# Swapping residues in an antibody Fv against a DUF4911 protein

The target is a DUF4911 domain-containing protein from Caldilineaceae.

Target sequence: MSQGLNCRILVKQHLSDRWAEWFGGLHVQNLPTGEALLFGTVPDHAALYGVLTHMRDLDVQILSVDAIPVDLPEPHADLPAATAGR

Starting Fv, with heavy (H:) and light (L:) chains each numbered sequentially: VH: EVQLVESGGGLVQPGGSLRLSCAASGYSIRDYIMNWVRQAPGKGLEWVGMIVPALGQTRYNQKFKDRFTISVDKSKNTLYLQMNSLRAEDTAVYYCAREDDGLSIDTRFYWGQGTLVTVSS VL: DIQMTQSPSSLSASVGDRVTITCRASKTIKKYLAWYQQKPGKAPKLLIYSASSLESGVPSRFSGSGSGTDFTLTISSLQPEDFATYYCQQDYSDPLTFGQGTKVEIK

All structures and binding changes described here are computed predictions, not experimental observations.

## 1. H:I33V

Predicted affinity following H:I33V, in CDR-H1, turns out about unchanged. Valine is one carbon shorter than isoleucine, but neither design has a reliable placement on the target, so there are no contacts to compare. The starting design remains the running best.

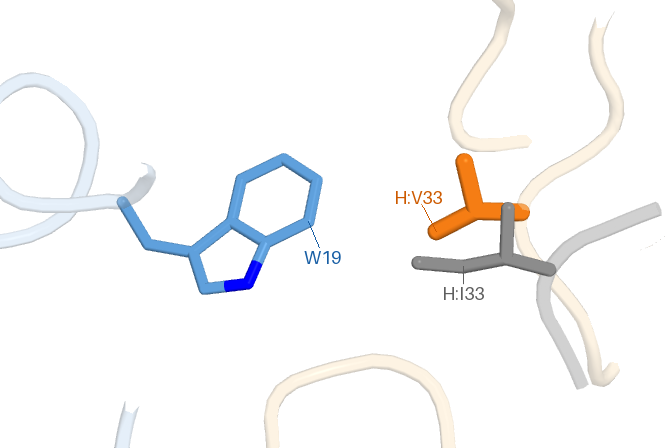
H:I33V near target Trp19, with the old side chain gray, the new one orange and the target blue. Only one of the repeated predictions is pictured each time, with dashes for its possible hydrogen bonds; a bond that most other predictions lack is treated as absent in the text.

## 2. L:Y92W

Against the running best, the L:Y92W variant loses on predicted affinity. The swap puts a larger ring in CDR-L3, but with both complexes uncertain, the loss cannot be traced to a contact. Tyrosine stays.

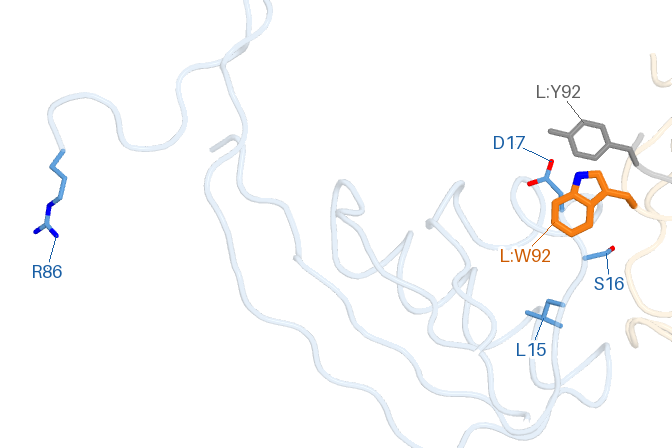
L:Y92W with target Leu15, Ser16, Asp17 and Arg86.

## 3. H:M50Y

With H:M50Y on the binder, computed affinity roughly matches the running best. Trading flexible methionine for an aromatic ring in CDR-H2 leaves the binding geometry unresolved, and the swap is dropped.

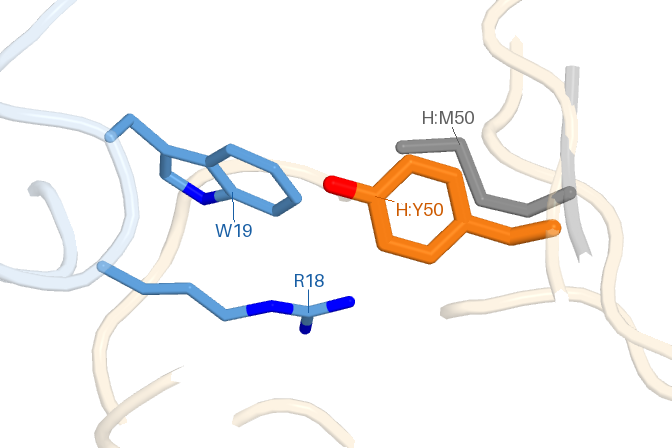
H:M50Y with target Arg18 and Trp19.

## 4. L:Y32R

Modelled affinity after L:Y32R comes out much the same. A positive charge replaces a ring in CDR-L1, yet the Fv still has no dependable position on the target. Tyrosine is retained.

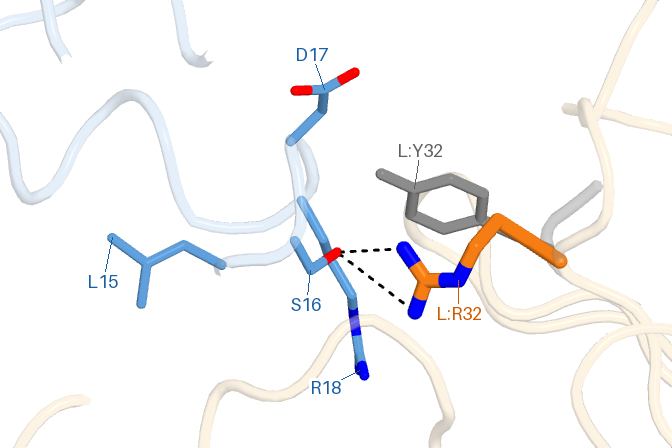
L:Y32R with target Leu15, Ser16, Asp17 and Arg18.

## 5. H:L103E

The H:L103E variant falls behind the running best in predicted affinity and is discarded. Charge may be unwelcome at this hydrophobic CDR-H3 position, though neither structure is certain enough to show why.

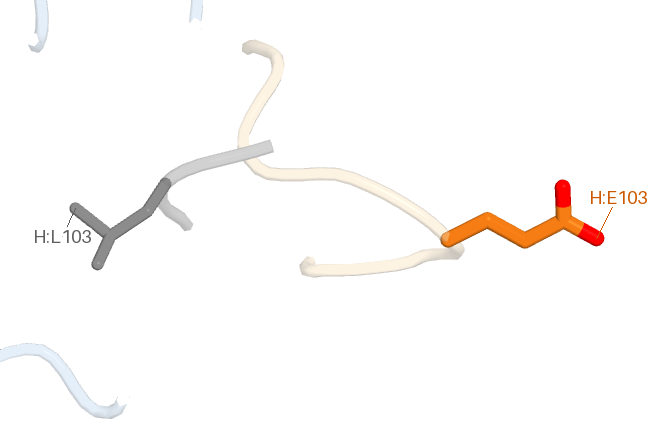
H:L103E, with the old binder overlaid on the new pose and no target residue near enough to draw.

## 6. L:L96D

L:L96D leaves expected affinity about level with the running best. This leucine-to-acid swap lies in CDR-L3, and no contacts can be trusted before or after it. The starting design stands.

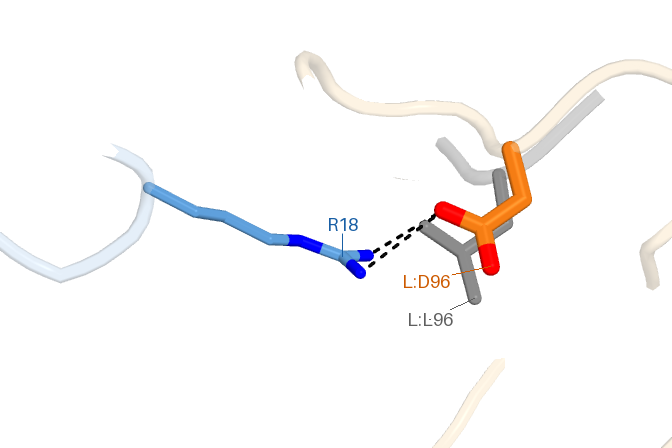
L:L96D with target Arg18.

## 7. H:L55R

Predicted affinity following H:L55R turns out higher, making this the running best. The Fv now has a definite placement, in which H:Arg55 of CDR-H2 rests against target Arg56 and Asp57 and forms a salt bridge with the latter. That pairing plausibly helps settle the complex, despite the nearby positive charge of Arg56.

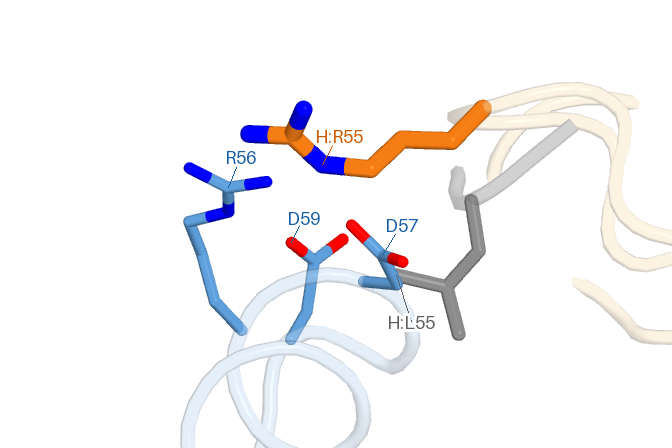
H:L55R with target Arg56, Asp57 and Asp59, the old binder overlaid on the new pose.

## 8. L:Y92S

Against the running best, the L:Y92S variant roughly ties on computed affinity and is not kept. Serine gives up the ring's packing against target Asp17 but preserves the hydrogen bond to target Arg18. That bond joins two backbones, so it needs no particular side chain.

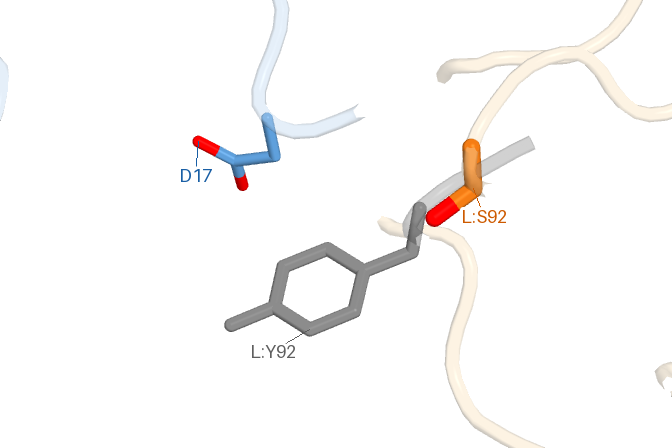
L:Y92S with target Asp17.

## 9. H:N35F

With H:N35F in CDR-H1, modelled affinity stays close to the running best. Asparagine only grazes target Arg18, and phenylalanine makes no consistent contact, so little seems to be at stake. Asparagine stays.

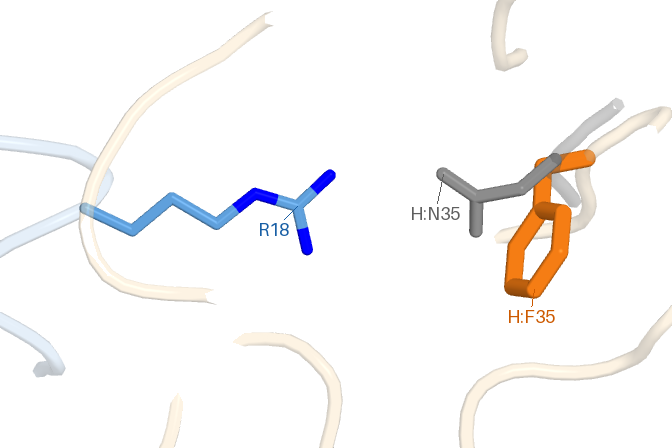
H:N35F with target Arg18.

## 10. H:A54K

Expected affinity after H:A54K comes out higher, and the swap is carried forward. In CDR-H2, alanine scarcely reaches target Asp59, whereas lysine forms a salt bridge with it. The likely benefit is a side chain with both the length and the charge to engage this acid.

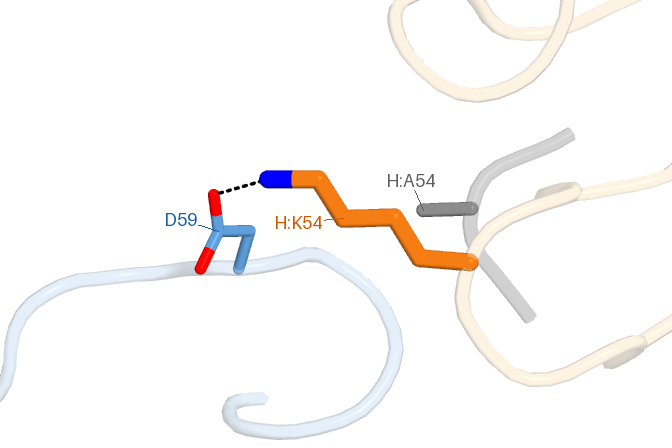
H:A54K with target Asp59.

## 11. H:G102H

The H:G102H variant beats the running best on predicted affinity and replaces it. Glycine in CDR-H3 offers only a backbone hydrogen bond to target Trp19. Histidine keeps that bond, lies against target Trp19 and Leu58, and hydrogen-bonds to the Leu58 backbone.

Its neighbour H:Leu103 shifts from those two residues to target Gln13 and Leu15. A polar ring probably suits this spot because it can cover hydrophobic surface while satisfying a backbone group.

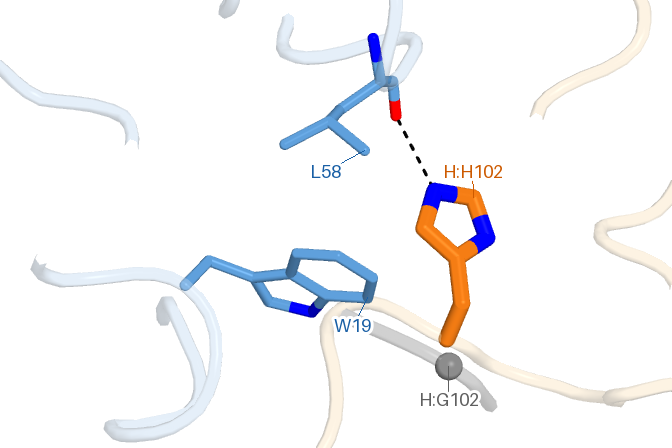
H:G102H with target Trp19 and Leu58.

## 12. H:R55L

Reverting with H:R55L lowers computed affinity relative to the running best, so arginine stays. Leucine touches target His54 and Leu58 but gives up the salt bridge and packing with target Asp57. CDR-H3 also rearranges: H:His102 loses target Trp19, and H:Leu103 returns to Trp19 and Leu58. Losing hold of Asp57 may contribute to the drop.

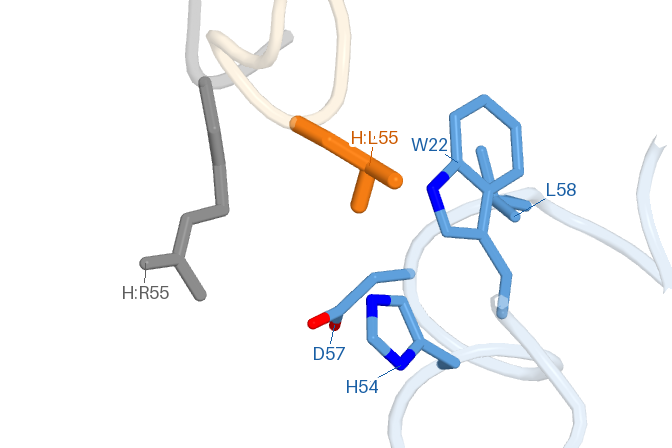
H:R55L with target Trp22, His54, Asp57 and Leu58, the old binder overlaid on the new pose.

## 13. H:S104T

Predicted affinity following H:S104T is essentially unchanged, and the swap is set aside. Both residues merely brush target Ser16 from CDR-H3, so the added methyl group apparently has little to do. H:Leu103 loses contact with target Leu15 at no evident cost.

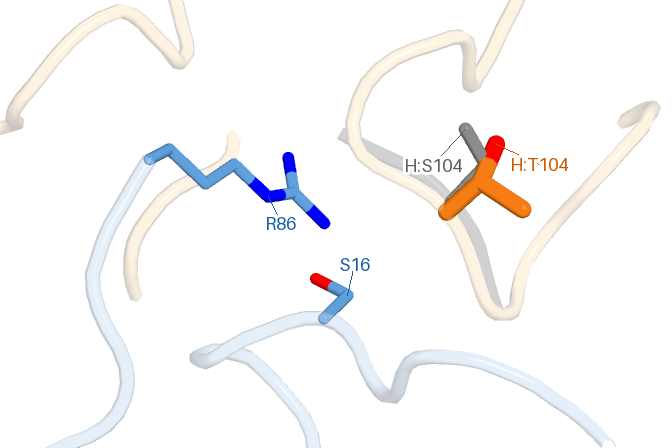
H:S104T with target Ser16 and Arg86.

## 14. L:Y32W

Against the running best, the L:Y32W variant loses heavily on modelled affinity. L:Tyr32 packs against target Ser16 and Asp17 and hydrogen-bonds to both the backbone and side chain of Asp17. Tryptophan retains the Asp17 packing and side-chain bond, but loses the backbone bond and the Ser16 contact.

Farther away, H:His102 loses its bond to target Leu58, and H:Leu103 leaves target Gln13 and Val60, although CDR-H2 gains contacts. The bulkier ring may be shifting the whole Fv. Tyrosine is kept.

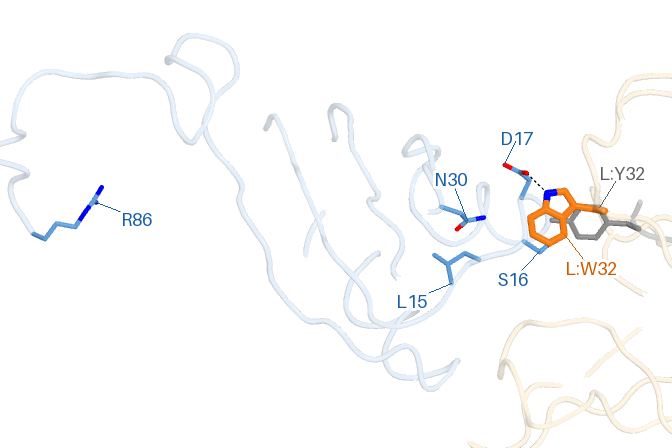
L:Y32W with target Leu15, Ser16, Asp17, Asn30 and Arg86.

## 15. H:I105F

With H:I105F in CDR-H3, expected affinity drops below the running best. Isoleucine hardly meets target Ser16, while phenylalanine packs against it, and H:Arg59 gains a salt bridge to target Glu21. These added contacts do not explain the loss. Isoleucine stays.

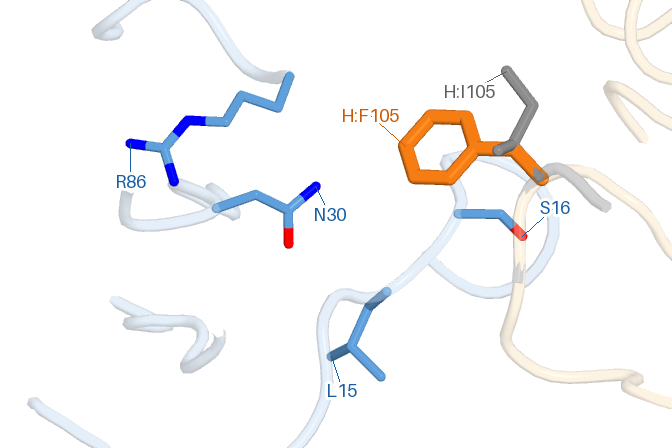
H:I105F with target Leu15, Ser16, Asn30 and Arg86.

## 16. L:Y92S

Computed affinity following L:Y92S, now made on a design carrying H:Lys54 and H:His102, turns out lower. As in variant 8, serine keeps the backbone bond to target Arg18 and loses the packing on target Asp17.

This time H:His102 also parts from target Trp19 and H:Leu103 from target Gln13, while H:Ile105 and H:Thr107 pick up contacts. The ring's value seems to depend on the surrounding design, and tyrosine remains.

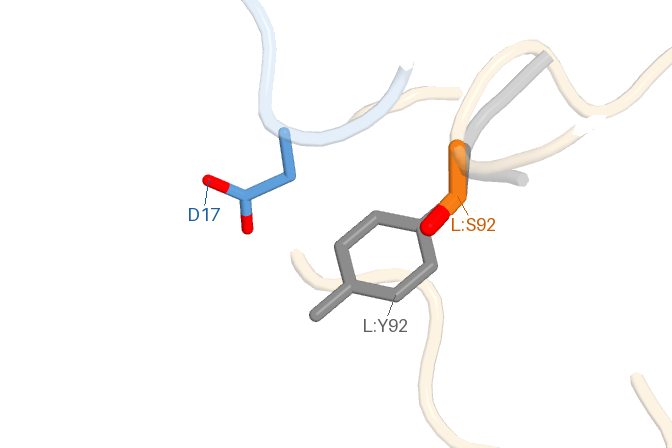
L:Y92S with target Asp17.

## 17. H:R55I

The H:R55I variant about ties with the running best on predicted affinity, so arginine is retained. Isoleucine packs against target Asp57 and Leu58, giving up the salt bridge but also removing the like charge beside target Arg56. H:Arg59 gains contacts with target Arg18 and Trp19.

H:His102 loses Trp19 just as it does in variant 12, so neither that loss nor the missing salt bridge alone explains leucine's result. Arginine and isoleucine both touch Asp57, which may be what matters.

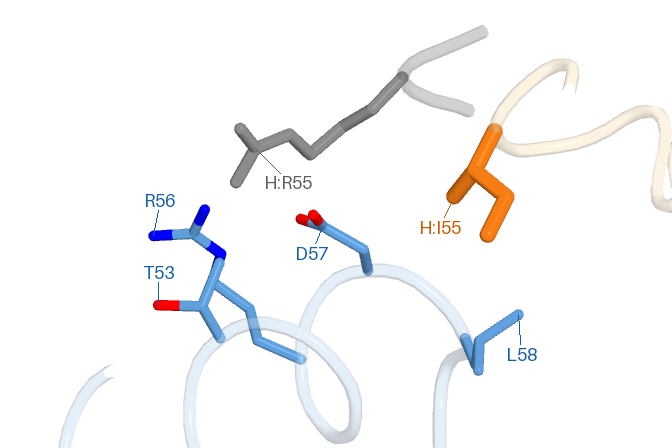
H:R55I with target Thr53, Arg56, Asp57 and Leu58.

## 18. H:Q57E

With H:Q57E in CDR-H2, modelled affinity rises above the running best, and the swap is kept. Glutamate preserves glutamine's packing on target Trp22 and adds packing and a hydrogen bond with target His54. Nearby, H:Val52 gains contact with target Leu58, and H:Lys54 with target Asp57.

A carboxylate is a good hydrogen-bond acceptor for histidine, and these gains presumably outweigh its closeness to the negative charge of target Asp57.

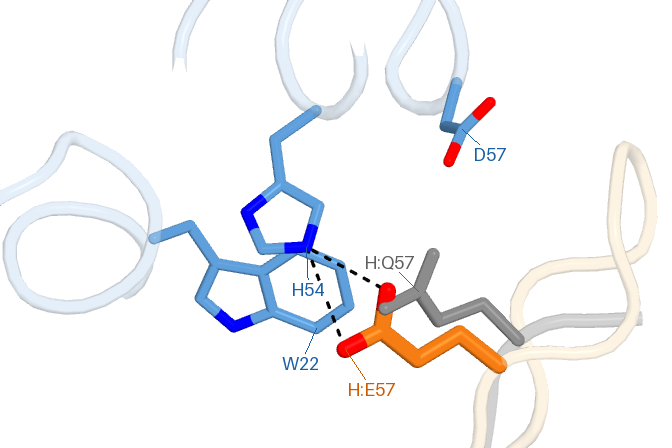
H:Q57E with target Trp22, His54 and Asp57.

## What this target wants from a binder

The best design is H:A54K+H:L55R+H:Q57E+H:G102H, which is predicted to bind far better than the start and has a confidently modelled interface.

Final sequence: VH: EVQLVESGGGLVQPGGSLRLSCAASGYSIRDYIMNWVRQAPGKGLEWVGMIVPKRGETRYNQKFKDRFTISVDKSKNTLYLQMNSLRAEDTAVYYCAREDDHLSIDTRFYWGQGTLVTVSS VL: DIQMTQSPSSLSASVGDRVTITCRASKTIKKYLAWYQQKPGKAPKLLIYSASSLESGVPSRFSGSGSGTDFTLTISSLQPEDFATYYCQQDYSDPLTFGQGTKVEIK

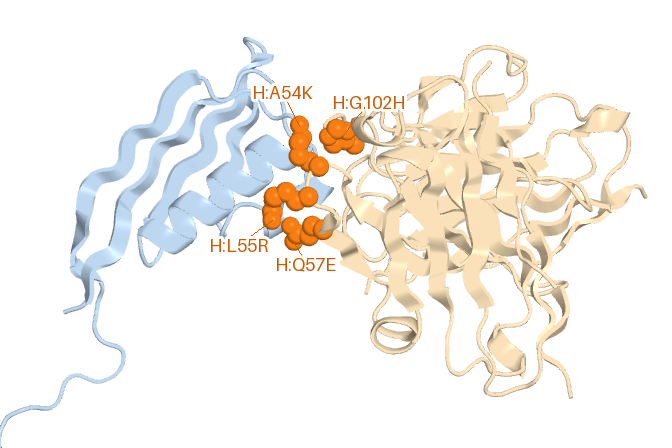
The final complex, with the target pale blue, the binder pale orange and the side chains that differ from the start as orange spheres.

In CDR-H2, the predictions favor side chains matched to individual target partners: H:Lys54 for Asp59, H:Arg55 for Asp57 and H:Glu57 for His54. Isoleucine does about as well as arginine at H:55, so charge there appears optional.

Over the target's hydrophobic patch of Trp19, Trp22 and Leu58, they favor histidine over glycine at H:102, where it both packs and hydrogen-bonds. H:Ile33, H:Met50 and H:Val52 also cover this patch, and H:Leu103 reaches target Gln13 and Val60.

Around target Ser16 and Asp17, they favor keeping L:Tyr32 and L:Tyr92. Further salt bridges join L:Lys30 to target Asp17, H:Glu99 and L:Asp94 to target Arg18, and H:Arg59 to target Glu21, though no swap tests them.

The predictions argue most strongly against tryptophan at L:32. They also disfavor leucine at H:55, phenylalanine at H:105 and, in the later design, serine at L:92. Tryptophan at L:92 and glutamate at H:103 fare worse too, but are tried only while the binding geometry is uncertain.